# Mutating an antibody Fv against a helix-turn-helix protein

Target, helix-turn-helix type 11 domain-containing protein: MVKKEVEGAIFKYIKDSSPRPVSTKEIAETLKIAWHTADRYCLKLQLQKKVGCFTIGKATAWYAAK

Starting Fv, with VH and VL each numbered sequentially: VH: QVQLQESGPGLVKPSETLSLTCTVSGGSVSNDDDDWGWIRQPPGKGLEWIGSILGGILIEYNPSLKSRVTISVDTSKNQFSLKMNSMTAADTAVYYCARSGDLDVDSGKPPYFGPYDYWGQGTLVTVSS VL: QSALTQPPSVSGAPGQRVAISCTGSSASIGPYNPVHWYQQLPRTAPKLLIYGNSDRFSGVPDRFSGSQSGTSASLVITGLQPEDEADYFCQSFDESLKSVVFGTGTKVTVL

Predicted starting complex, target first:
Amino acid sequence: MVKKEVEGAIFKYIKDSSPRPVSTKEIAETLKIAWHTADRYCLKLQLQKKVGCFTIGKATAWYAAK
Amino acid sequence: QVQLQESGPGLVKPSETLSLTCTVSGGSVSNDDDDWGWIRQPPGKGLEWIGSILGGILIEYNPSLKSRVTISVDTSKNQFSLKMNSMTAADTAVYYCARSGDLDVDSGKPPYFGPYDYWGQGTLVTVSS
Amino acid sequence: QSALTQPPSVSGAPGQRVAISCTGSSASIGPYNPVHWYQQLPRTAPKLLIYGNSDRFSGVPDRFSGSQSGTSASLVITGLQPEDEADYFCQSFDESLKSVVFGTGTKVTVL
């Protein structure tokens, strides 16, 4: 599996969970990747304007843009 | 084939700023899947990651160096650069630029950073009065 | 101090097997923190040998192999050759330090 496929799987999971936003922890546990990996790809997707986020307590929740 | 070449001064005075540039050929610094890093090695010692930029947009730093390090990209010149403030003798090292491409990991999922499959030849930076 | 510890040196005669350990922690080596291995010949840049614990990089002989178990990883060189005399470094990402980390390095001497 290449890095591009990991990023794509993260984005697909966020999209498929719509309208429910998903936490970084949920993404990491579901896709069986490091929390840091999930966090960094979500931020990259946000910088590309593909996802948004908001904070619930200390956790970040991600959702598909548009 | 991707090639990387470091350039910059070999001598820096204490308290001054180091400025290095990595020129990339055979690939693009803005490639969405590539991670471009700076790594240093004090003479006779091990390797220390300074920071990396992923996809030309997401920059990460070694937290122990973050307060004095800036990495930037110039896509028009196909270059990425390192600035490190407040240099001391402890910063004397060979400085490498390196790329991590989109390698296929057969037994699992690739990490976000690395591995670094192409390296520049390195440039020695001496911090001395 | 390094997050990844390696023996300072190992040695073997030509044709023998040597193993290099890379010892980390649950933050640096585990199911989601793969280990990569680099060879550094004298006065040269490191070269990638093994990535993702066990995948050989292009052009690397199959006498180089890697594995990971628990919080440790191992690089094995079989059929040791004189040109294998070099420094070897492991690398991972440490979740506690939030940094790419390299091992302390191992000098392989061919006797």

All structures and effects on binding described here are computational predictions, not measurements.

1. Q: The starting design is the first template. Its VH Asp33 rests against target Lys4, and VL Tyr32 against target Lys32, Ile33 and Ala34. What happens with asparagine in place of VH Asp33 and aspartate in place of VL Tyr32? A: The pair is predicted to strengthen binding, and this mutant becomes the template. VH Asn33 only grazes target Lys4, and VL Asp32 keeps just target Ala34. Reduced packing does not explain the gain, though an acid may suit the neighborhood of target Lys32.

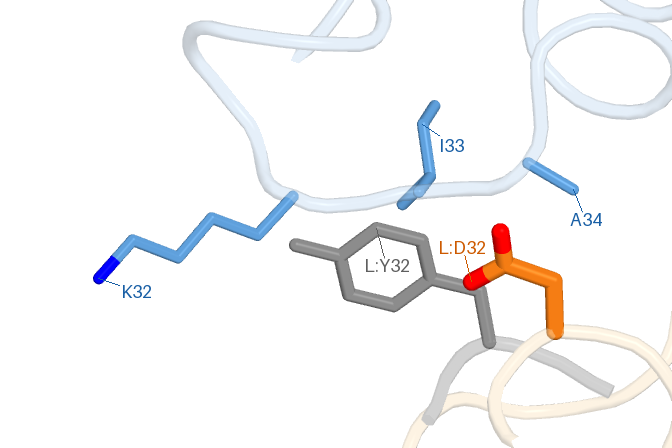
Aspartate in place of VL Tyr32, with the old side chain gray, the new one orange, and target Lys32, Ile33 and Ala34 blue. Throughout, dashed lines are the polar contacts of just the one model drawn; the description keeps to bonds found in a majority of the models.

2. Q: VH Glu60 forms a salt bridge with target Arg40, VH Ser100 and Asp102 hydrogen-bond to target Lys3, and VL Asp32 touches target Ala34. What about glutamine, glycine, arginine and glycine in their respective places? A: Binding is predicted to weaken greatly, and the model cannot place the antibody reliably. Removing three acids while adding arginine probably suits this positively charged surface poorly.

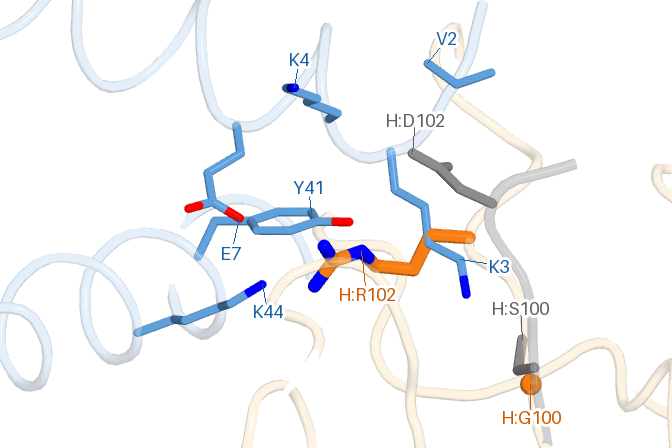
Arginine in place of VH Asp102 and glycine in place of VH Ser100, overlaid on the template's pose near target Val2, Lys3 and Lys4.

3. Q: VH Leu58 touches target Lys44 and Leu47, VH Lys109 target Lys32 and Ile33, VH Pro110 target Met1 through Lys3 and Val6, and VL Phe93 target His36. How do valine, glutamine, leucine and leucine fare in their respective places? A: The mutant is less likely to bind, by the model. VH Val58 loses target Leu47, and VH Leu110 loses target Met1 and Val6. These hydrophobic losses may outweigh new hydrogen bonds to target Ala34 and Thr37.

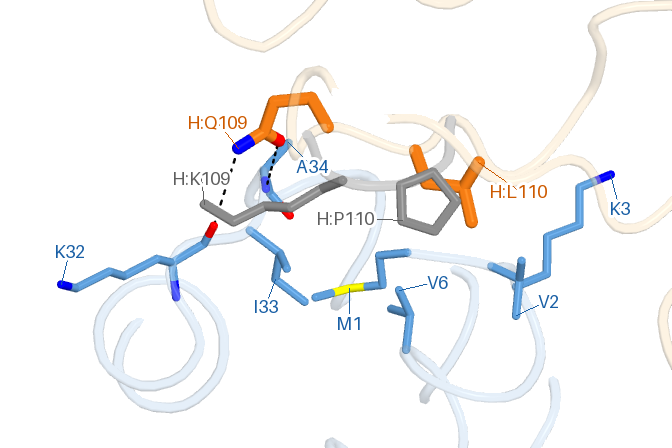
Leucine in place of VH Pro110 and glutamine in place of VH Lys109, with target Met1, Val6, Lys32 and Ile33.

4. Q: VH Asp32 bonds to target Lys44 and Gln48, VH Ile57 touches target Leu47 and Gln48, and VH Asp102 and Asp104 hydrogen-bond to the target's N-terminal backbone. What follows from leucine, valine and two asparagines in their respective places? A: The set is predicted to be strongly deleterious, and no dependable arrangement emerges. Asparagine keeps aspartate's shape but not its charge, so lost attraction is a plausible cause.

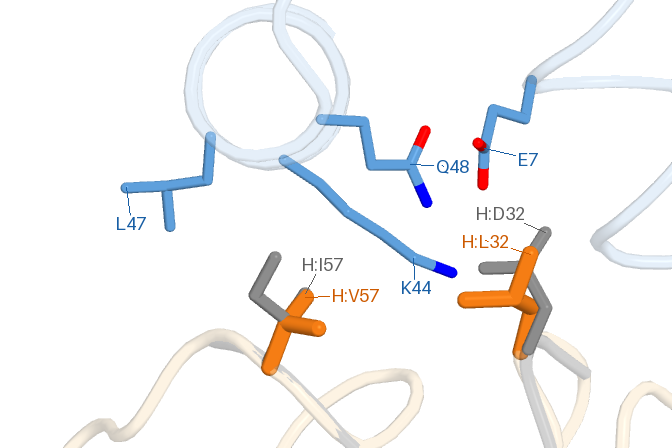
Leucine in place of VH Asp32 and valine in place of VH Ile57, overlaid on the template's pose near target Lys44, Leu47 and Gln48.

5. Q: VH Asn33 grazes target Lys4, VH Asp35 and Ser100 bond to target Lys3, and VL Asn33 has no lasting contact. What do tryptophan, serine, proline and lysine do in their respective places? A: They are predicted to weaken binding. The antibody sits differently, with VH Trp33 against target Gly57 and the other new residues making no consistent contact. Losing the salt bridge and hydrogen bond to target Lys3 may release an anchor.

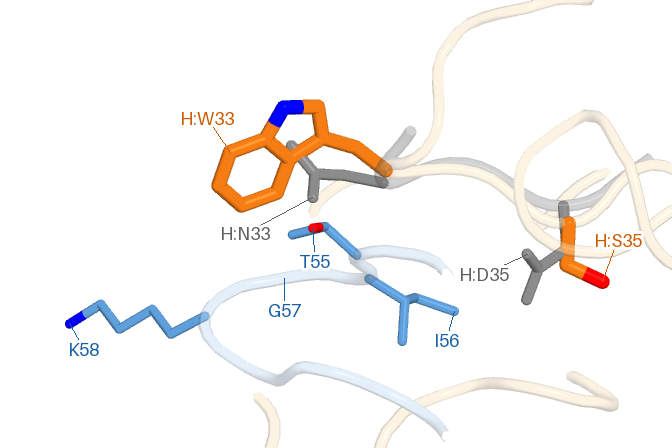
Tryptophan in place of VH Asn33 and serine in place of VH Asp35, with the template overlaid on the mutant's pose near target Thr55 through Lys58.

6. Q: VH Asp32 pairs with target Lys44, which VH Gly55 brushes; the VH Gly114 backbone bonds to target Lys3; and VL Asp32 touches target Ala34. What about asparagine in place of both VH Asp32 and Gly55, leucine in place of VH Gly114, and proline in place of VL Asp32? A: By the model, binding is far less likely, and the complex's geometry is uncertain. Lost charge or crowding at the former glycines could be responsible.

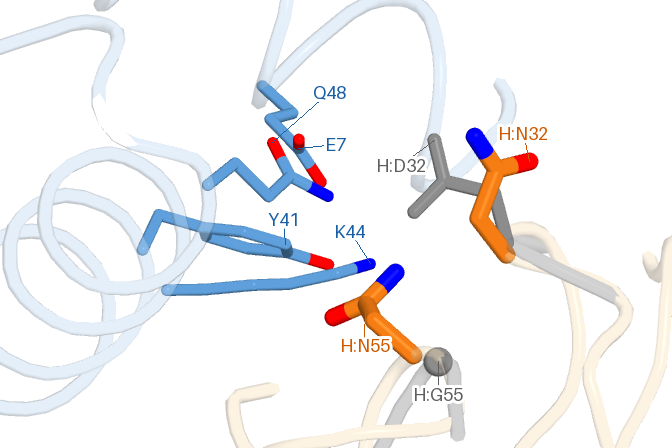
Asparagine in place of VH Asp32 and Gly55, overlaid on the template's pose near target Glu7, Lys44 and Gln48.

7. Q: VH Leu58 lies against target Lys44 and Leu47, VH Leu103 skims target Met1 and Val2, VH Gly114 bonds to target Lys3, and VL Asp32 meets target Ala34. What if serine, phenylalanine, proline and serine take their respective places? A: A large weakening of binding is predicted, with no trustworthy structure to inspect. Serine may forfeit hydrophobic contact at VH 58, and proline may distort CDR-H3.

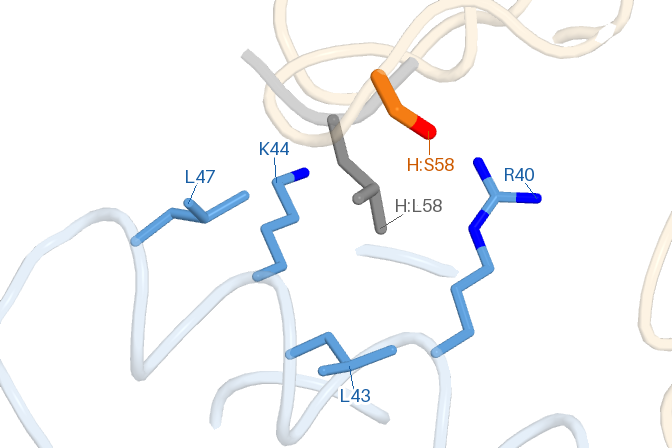
Serine in place of VH Leu58, with target Arg40, Leu43, Lys44 and Leu47.

8. Q: VH Asp32 forms a salt bridge with target Lys44 and a hydrogen bond with target Gln48, but lies near the like-charged target Glu7. VL Glu95 has no stable contact. How do serine in place of VH Asp32 and asparagine in place of VL Glu95 fare? A: They are predicted to be strongly deleterious. VH Ser32 keeps only a bond from its backbone to target Lys44, and VL Asn95 grazes target His36. Losing two acids apparently costs more than any relief from repulsion gains.

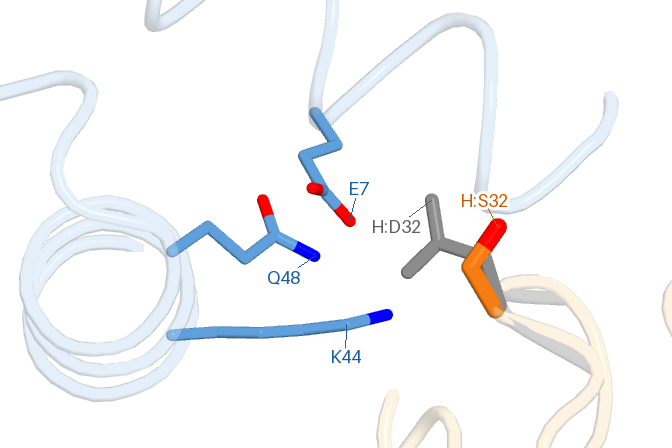
Serine in place of VH Asp32, with target Glu7, Lys44 and Gln48.

9. Q: VH Lys109 contacts target Lys32 and Ile33, VH Tyr112 target Arg40 and Tyr41, and VL Asp32 target Ala34, while VL Phe57 has no regular partner. What about alanine, phenylalanine, glycine and arginine in their respective places? A: The model finds this mutant less likely to bind. VH Phe112 preserves the ring's contacts, but VH Ala109 and VL Gly32 scarcely reach the target, so those shortened side chains are the likelier cause.

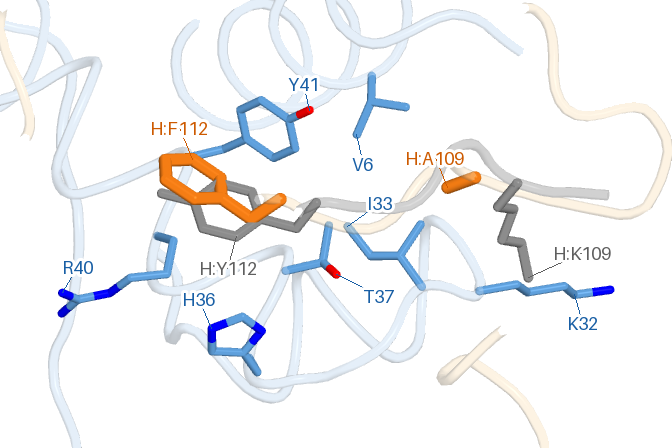
Phenylalanine in place of VH Tyr112 and alanine in place of VH Lys109, with target Lys32, Ile33, Arg40 and Tyr41.

10. Q: VH Leu54 brushes target Lys44, while VH Asp102 lies against target Val2 and hydrogen-bonds to the backbone of target Lys3 and Lys4. What comes of isoleucine in place of VH Leu54 and tryptophan in place of VH Asp102? A: Binding is predicted to weaken sharply, and the antibody's position is unresolved. Aspartate suits the exposed backbone NH groups at the start of a helix, a role that bulky tryptophan probably cannot fill.

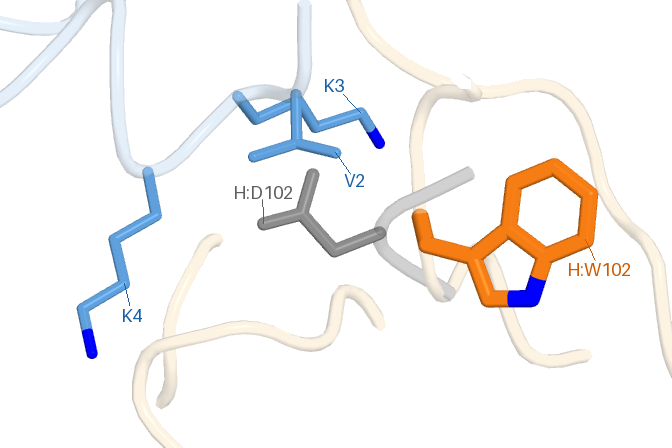
Tryptophan in place of VH Asp102, overlaid on the template's pose near target Val2, Lys3 and Lys4.

11. Q: VH Leu58 touches target Lys44 and Leu47, VH Leu103 skims target Met1 and Val2, VL Asp32 meets target Ala34, and VL Phe93 target His36. How do tyrosine, isoleucine, tyrosine and valine fare in their respective places? A: The combination is predicted to be deleterious. VH Tyr58 covers target Arg40, Leu43 and Leu47, VL Tyr32 reaches target Lys32 and Ile33, and VL Val93 retains target His36. These contacts offer no clear explanation.

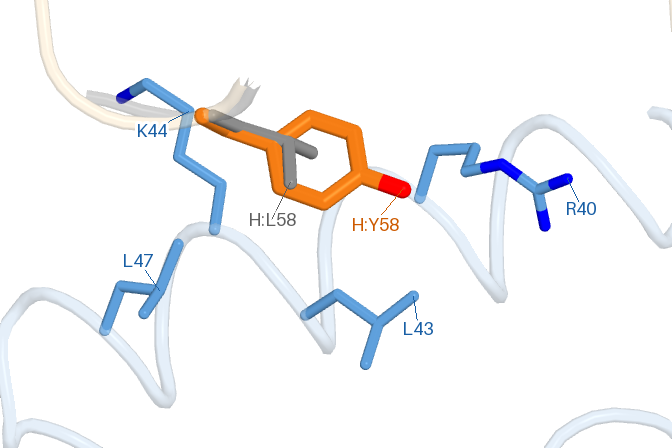
Tyrosine in place of VH Leu58, with target Arg40, Leu43, Lys44 and Leu47.

12. Q: VH Leu54 brushes target Lys44, VH Glu60 pairs with target Arg40, VH Ser100 hydrogen-bonds to target Lys3, and VL Phe93 touches target His36. What about alanine, aspartate, aspartate and tyrosine in their respective places? A: They are predicted to strengthen binding greatly, and this mutant becomes the template. VH Asp100 forms a salt bridge with target Lys3, VH Asp60 keeps the one with target Arg40, and VH Tyr112 gains contacts with target Lys3 and Thr37. VH Asp32 moves away from target Glu7 but loses its bridge to target Lys44 and its bond to target Gln48. The added charge beside target Lys3 plausibly helps, although no mutation is tested alone.

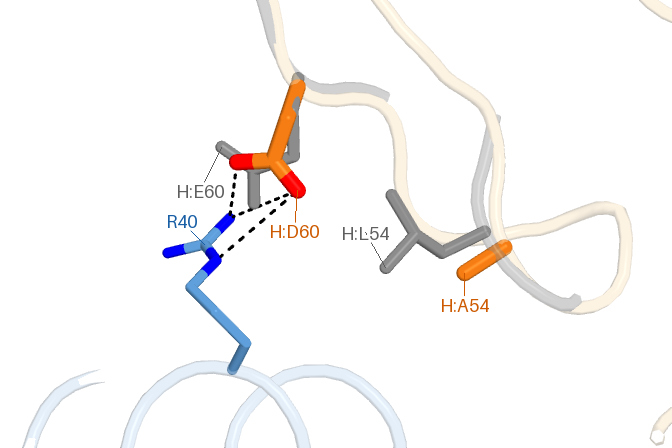
Aspartate in place of VH Glu60 and alanine in place of VH Leu54, with target Arg40.

13. Q: VH Asn33 now rests against target Lys4, and VH Leu58 against target Arg40, Lys44 and Leu47. What happens with valine in place of VH Asn33 and asparagine in place of VH Leu58? A: Binding becomes less likely, by the model. VH Val33 loses its contact, while VH Asn58 hydrogen-bonds to target Arg40 and keeps target Leu47 but not Lys44. The new bond seemingly fails to repay the lost packing.

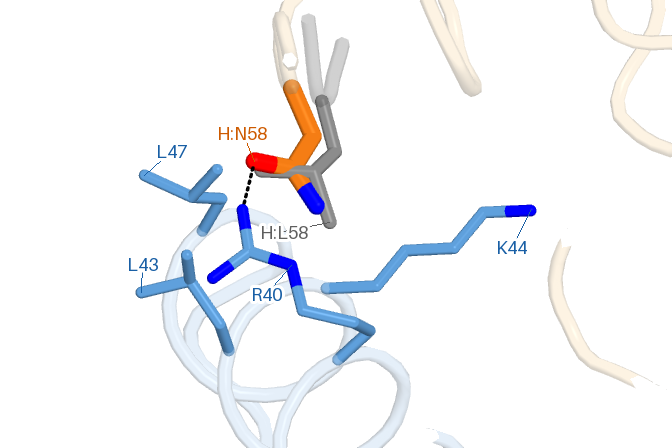
Asparagine in place of VH Leu58, with target Arg40, Leu43, Lys44 and Leu47.

14. Q: VH Asn33 touches target Lys4, VH Leu58 and Asp60 both engage target Arg40, and VH Gly114 grazes target Lys3. What about isoleucine in place of VH Asn33 and phenylalanine in place of each of the other three? A: The predicted effect is strongly deleterious, and the model settles on no reliable complex. The salt bridge from VH 60 cannot form, and three added rings may crowd the interface.

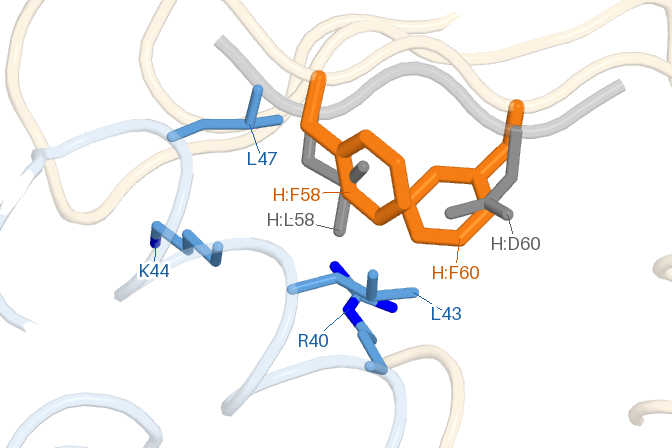
Phenylalanine in place of VH Leu58 and Asp60, with target Arg40, Leu43, Lys44 and Leu47.

15. Q: VH Asp100 pairs with target Lys3, VH Tyr112 lies across target Thr37, Arg40 and Tyr41, VH Phe113 touches target His36 and Arg40, and VL Asp32 target Ala34. What if glutamine, histidine, leucine and phenylalanine take their respective places? A: This mutant is far less likely to bind, by the model, and its placement is uncertain. It probably suffers from losing two acids, from reduced aromatic packing against the helix, or from both.

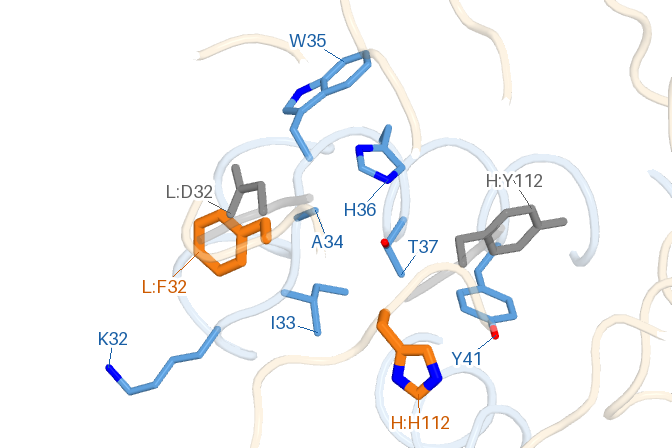
Histidine in place of VH Tyr112 and phenylalanine in place of VL Asp32, overlaid on the template's pose near target Ala34, His36, Thr37 and Tyr41.

16. Q: VH Leu103 skims target Met1 and Val2, and VL Asp32 touches target Ala34. How do lysine in place of VH Leu103 and alanine in place of VL Asp32 fare? A: They are predicted to weaken binding greatly. Both positions keep their contacts, so local packing explains little. Each mutation makes the antibody more positive, which may be unfavorable near the target's lysines.

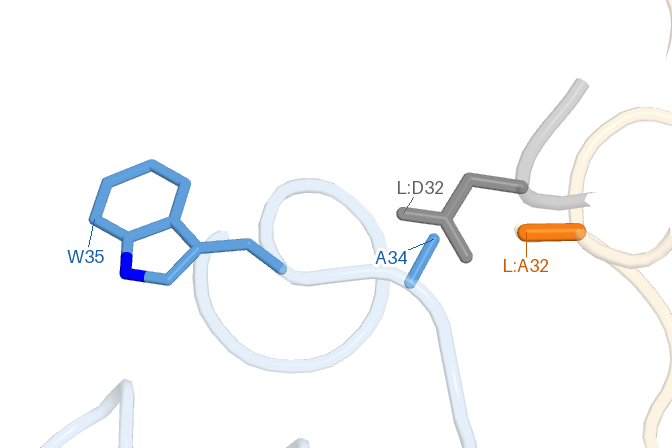
Alanine in place of VL Asp32, with target Ala34 and Trp35.

17. Q: VH Ile57 and Leu58 both touch target Leu47, VH Asp102 bonds to the backbone of target Lys3, and VL Tyr93 meets target His36. What follows from valine, serine, tyrosine and lysine in their respective places? A: A strongly deleterious effect is predicted, without a dependable structure. As with the other replacements of VH Asp102, lost backbone recognition is a possible cause, here alongside reduced hydrophobic surface and added positive charge.

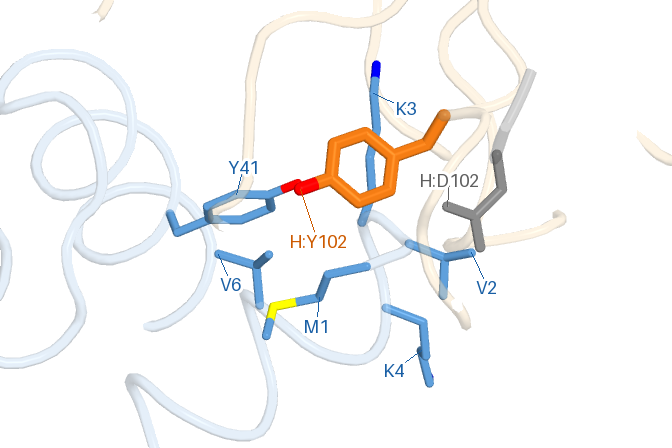
Tyrosine in place of VH Asp102, overlaid on the template's pose near target Val2, Lys3 and Lys4.

18. Q: VH Asp35 forms a salt bridge with target Lys3, and VH Asp60 another with target Arg40. What does tyrosine in place of each do? A: The model makes binding far less likely and cannot position the antibody with confidence. Large, neutral rings presumably cannot substitute for these charge pairs, though the two effects are not separated.

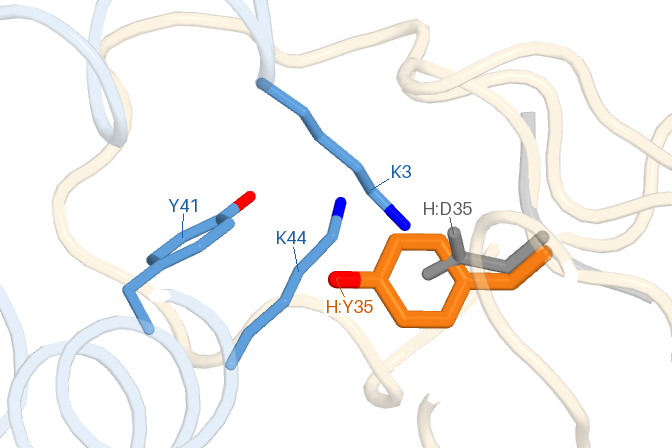
Tyrosine in place of VH Asp35, overlaid on the template's pose near target Lys3, Tyr41 and Lys44.

The best design is mutant 12, which is far more likely to bind than the starting Fv, by the model. It carries VH Asn33 and VL Asp32 from mutant 1, plus VH Ala54, Asp60 and Asp100 and VL Tyr93.

Final sequence: VH: QVQLQESGPGLVKPSETLSLTCTVSGGSVSNDNDDWGWIRQPPGKGLEWIGSIAGGILIDYNPSLKSRVTISVDTSKNQFSLKMNSMTAADTAVYYCARDGDLDVDSGKPPYFGPYDYWGQGTLVTVSS VL: QSALTQPPSVSGAPGQRVAISCTGSSASIGPDNPVHWYQQLPRTAPKLLIYGNSDRFSGVPDRFSGSQSGTSASLVITGLQPEDEADYFCQSYDESLKSVVFGTGTKVTVL

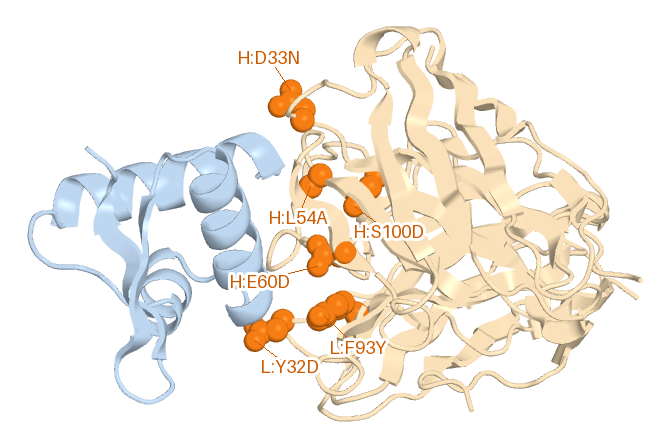
The whole final complex, with the target pale blue, the binder pale orange, and side chains that differ from the start as orange spheres.

The predictions favor an acidic binder for this basic surface. VH Asp35 and Asp100 pair with target Lys3, VH Asp60 with target Arg40, and VH Asp32, in the final complex, with target Lys4. VH Asp102 and Asp104 hydrogen-bond to the target's N-terminal backbone, and VL Asp32 sits against target Ala34.

Around these charges, the favored side chains are aliphatic at VH 57 and 58, over target Leu47, and proline at VH 110, against target Met1 and Val6. The long side chain of VH Lys109 reaches target Lys32 and Ile33. Aromatic rings at VH 112, VH 113 and VL 93 cover the helix bearing target His36, Arg40 and Tyr41.

Because mutations always come in groups here, each preference is an inference. Taken together, the predictions argue against removing acids, adding positive charge near the target's N-terminus, shortening VH Leu58 or making it polar, and putting bulky residues in place of the interface aspartates or VH Gly114.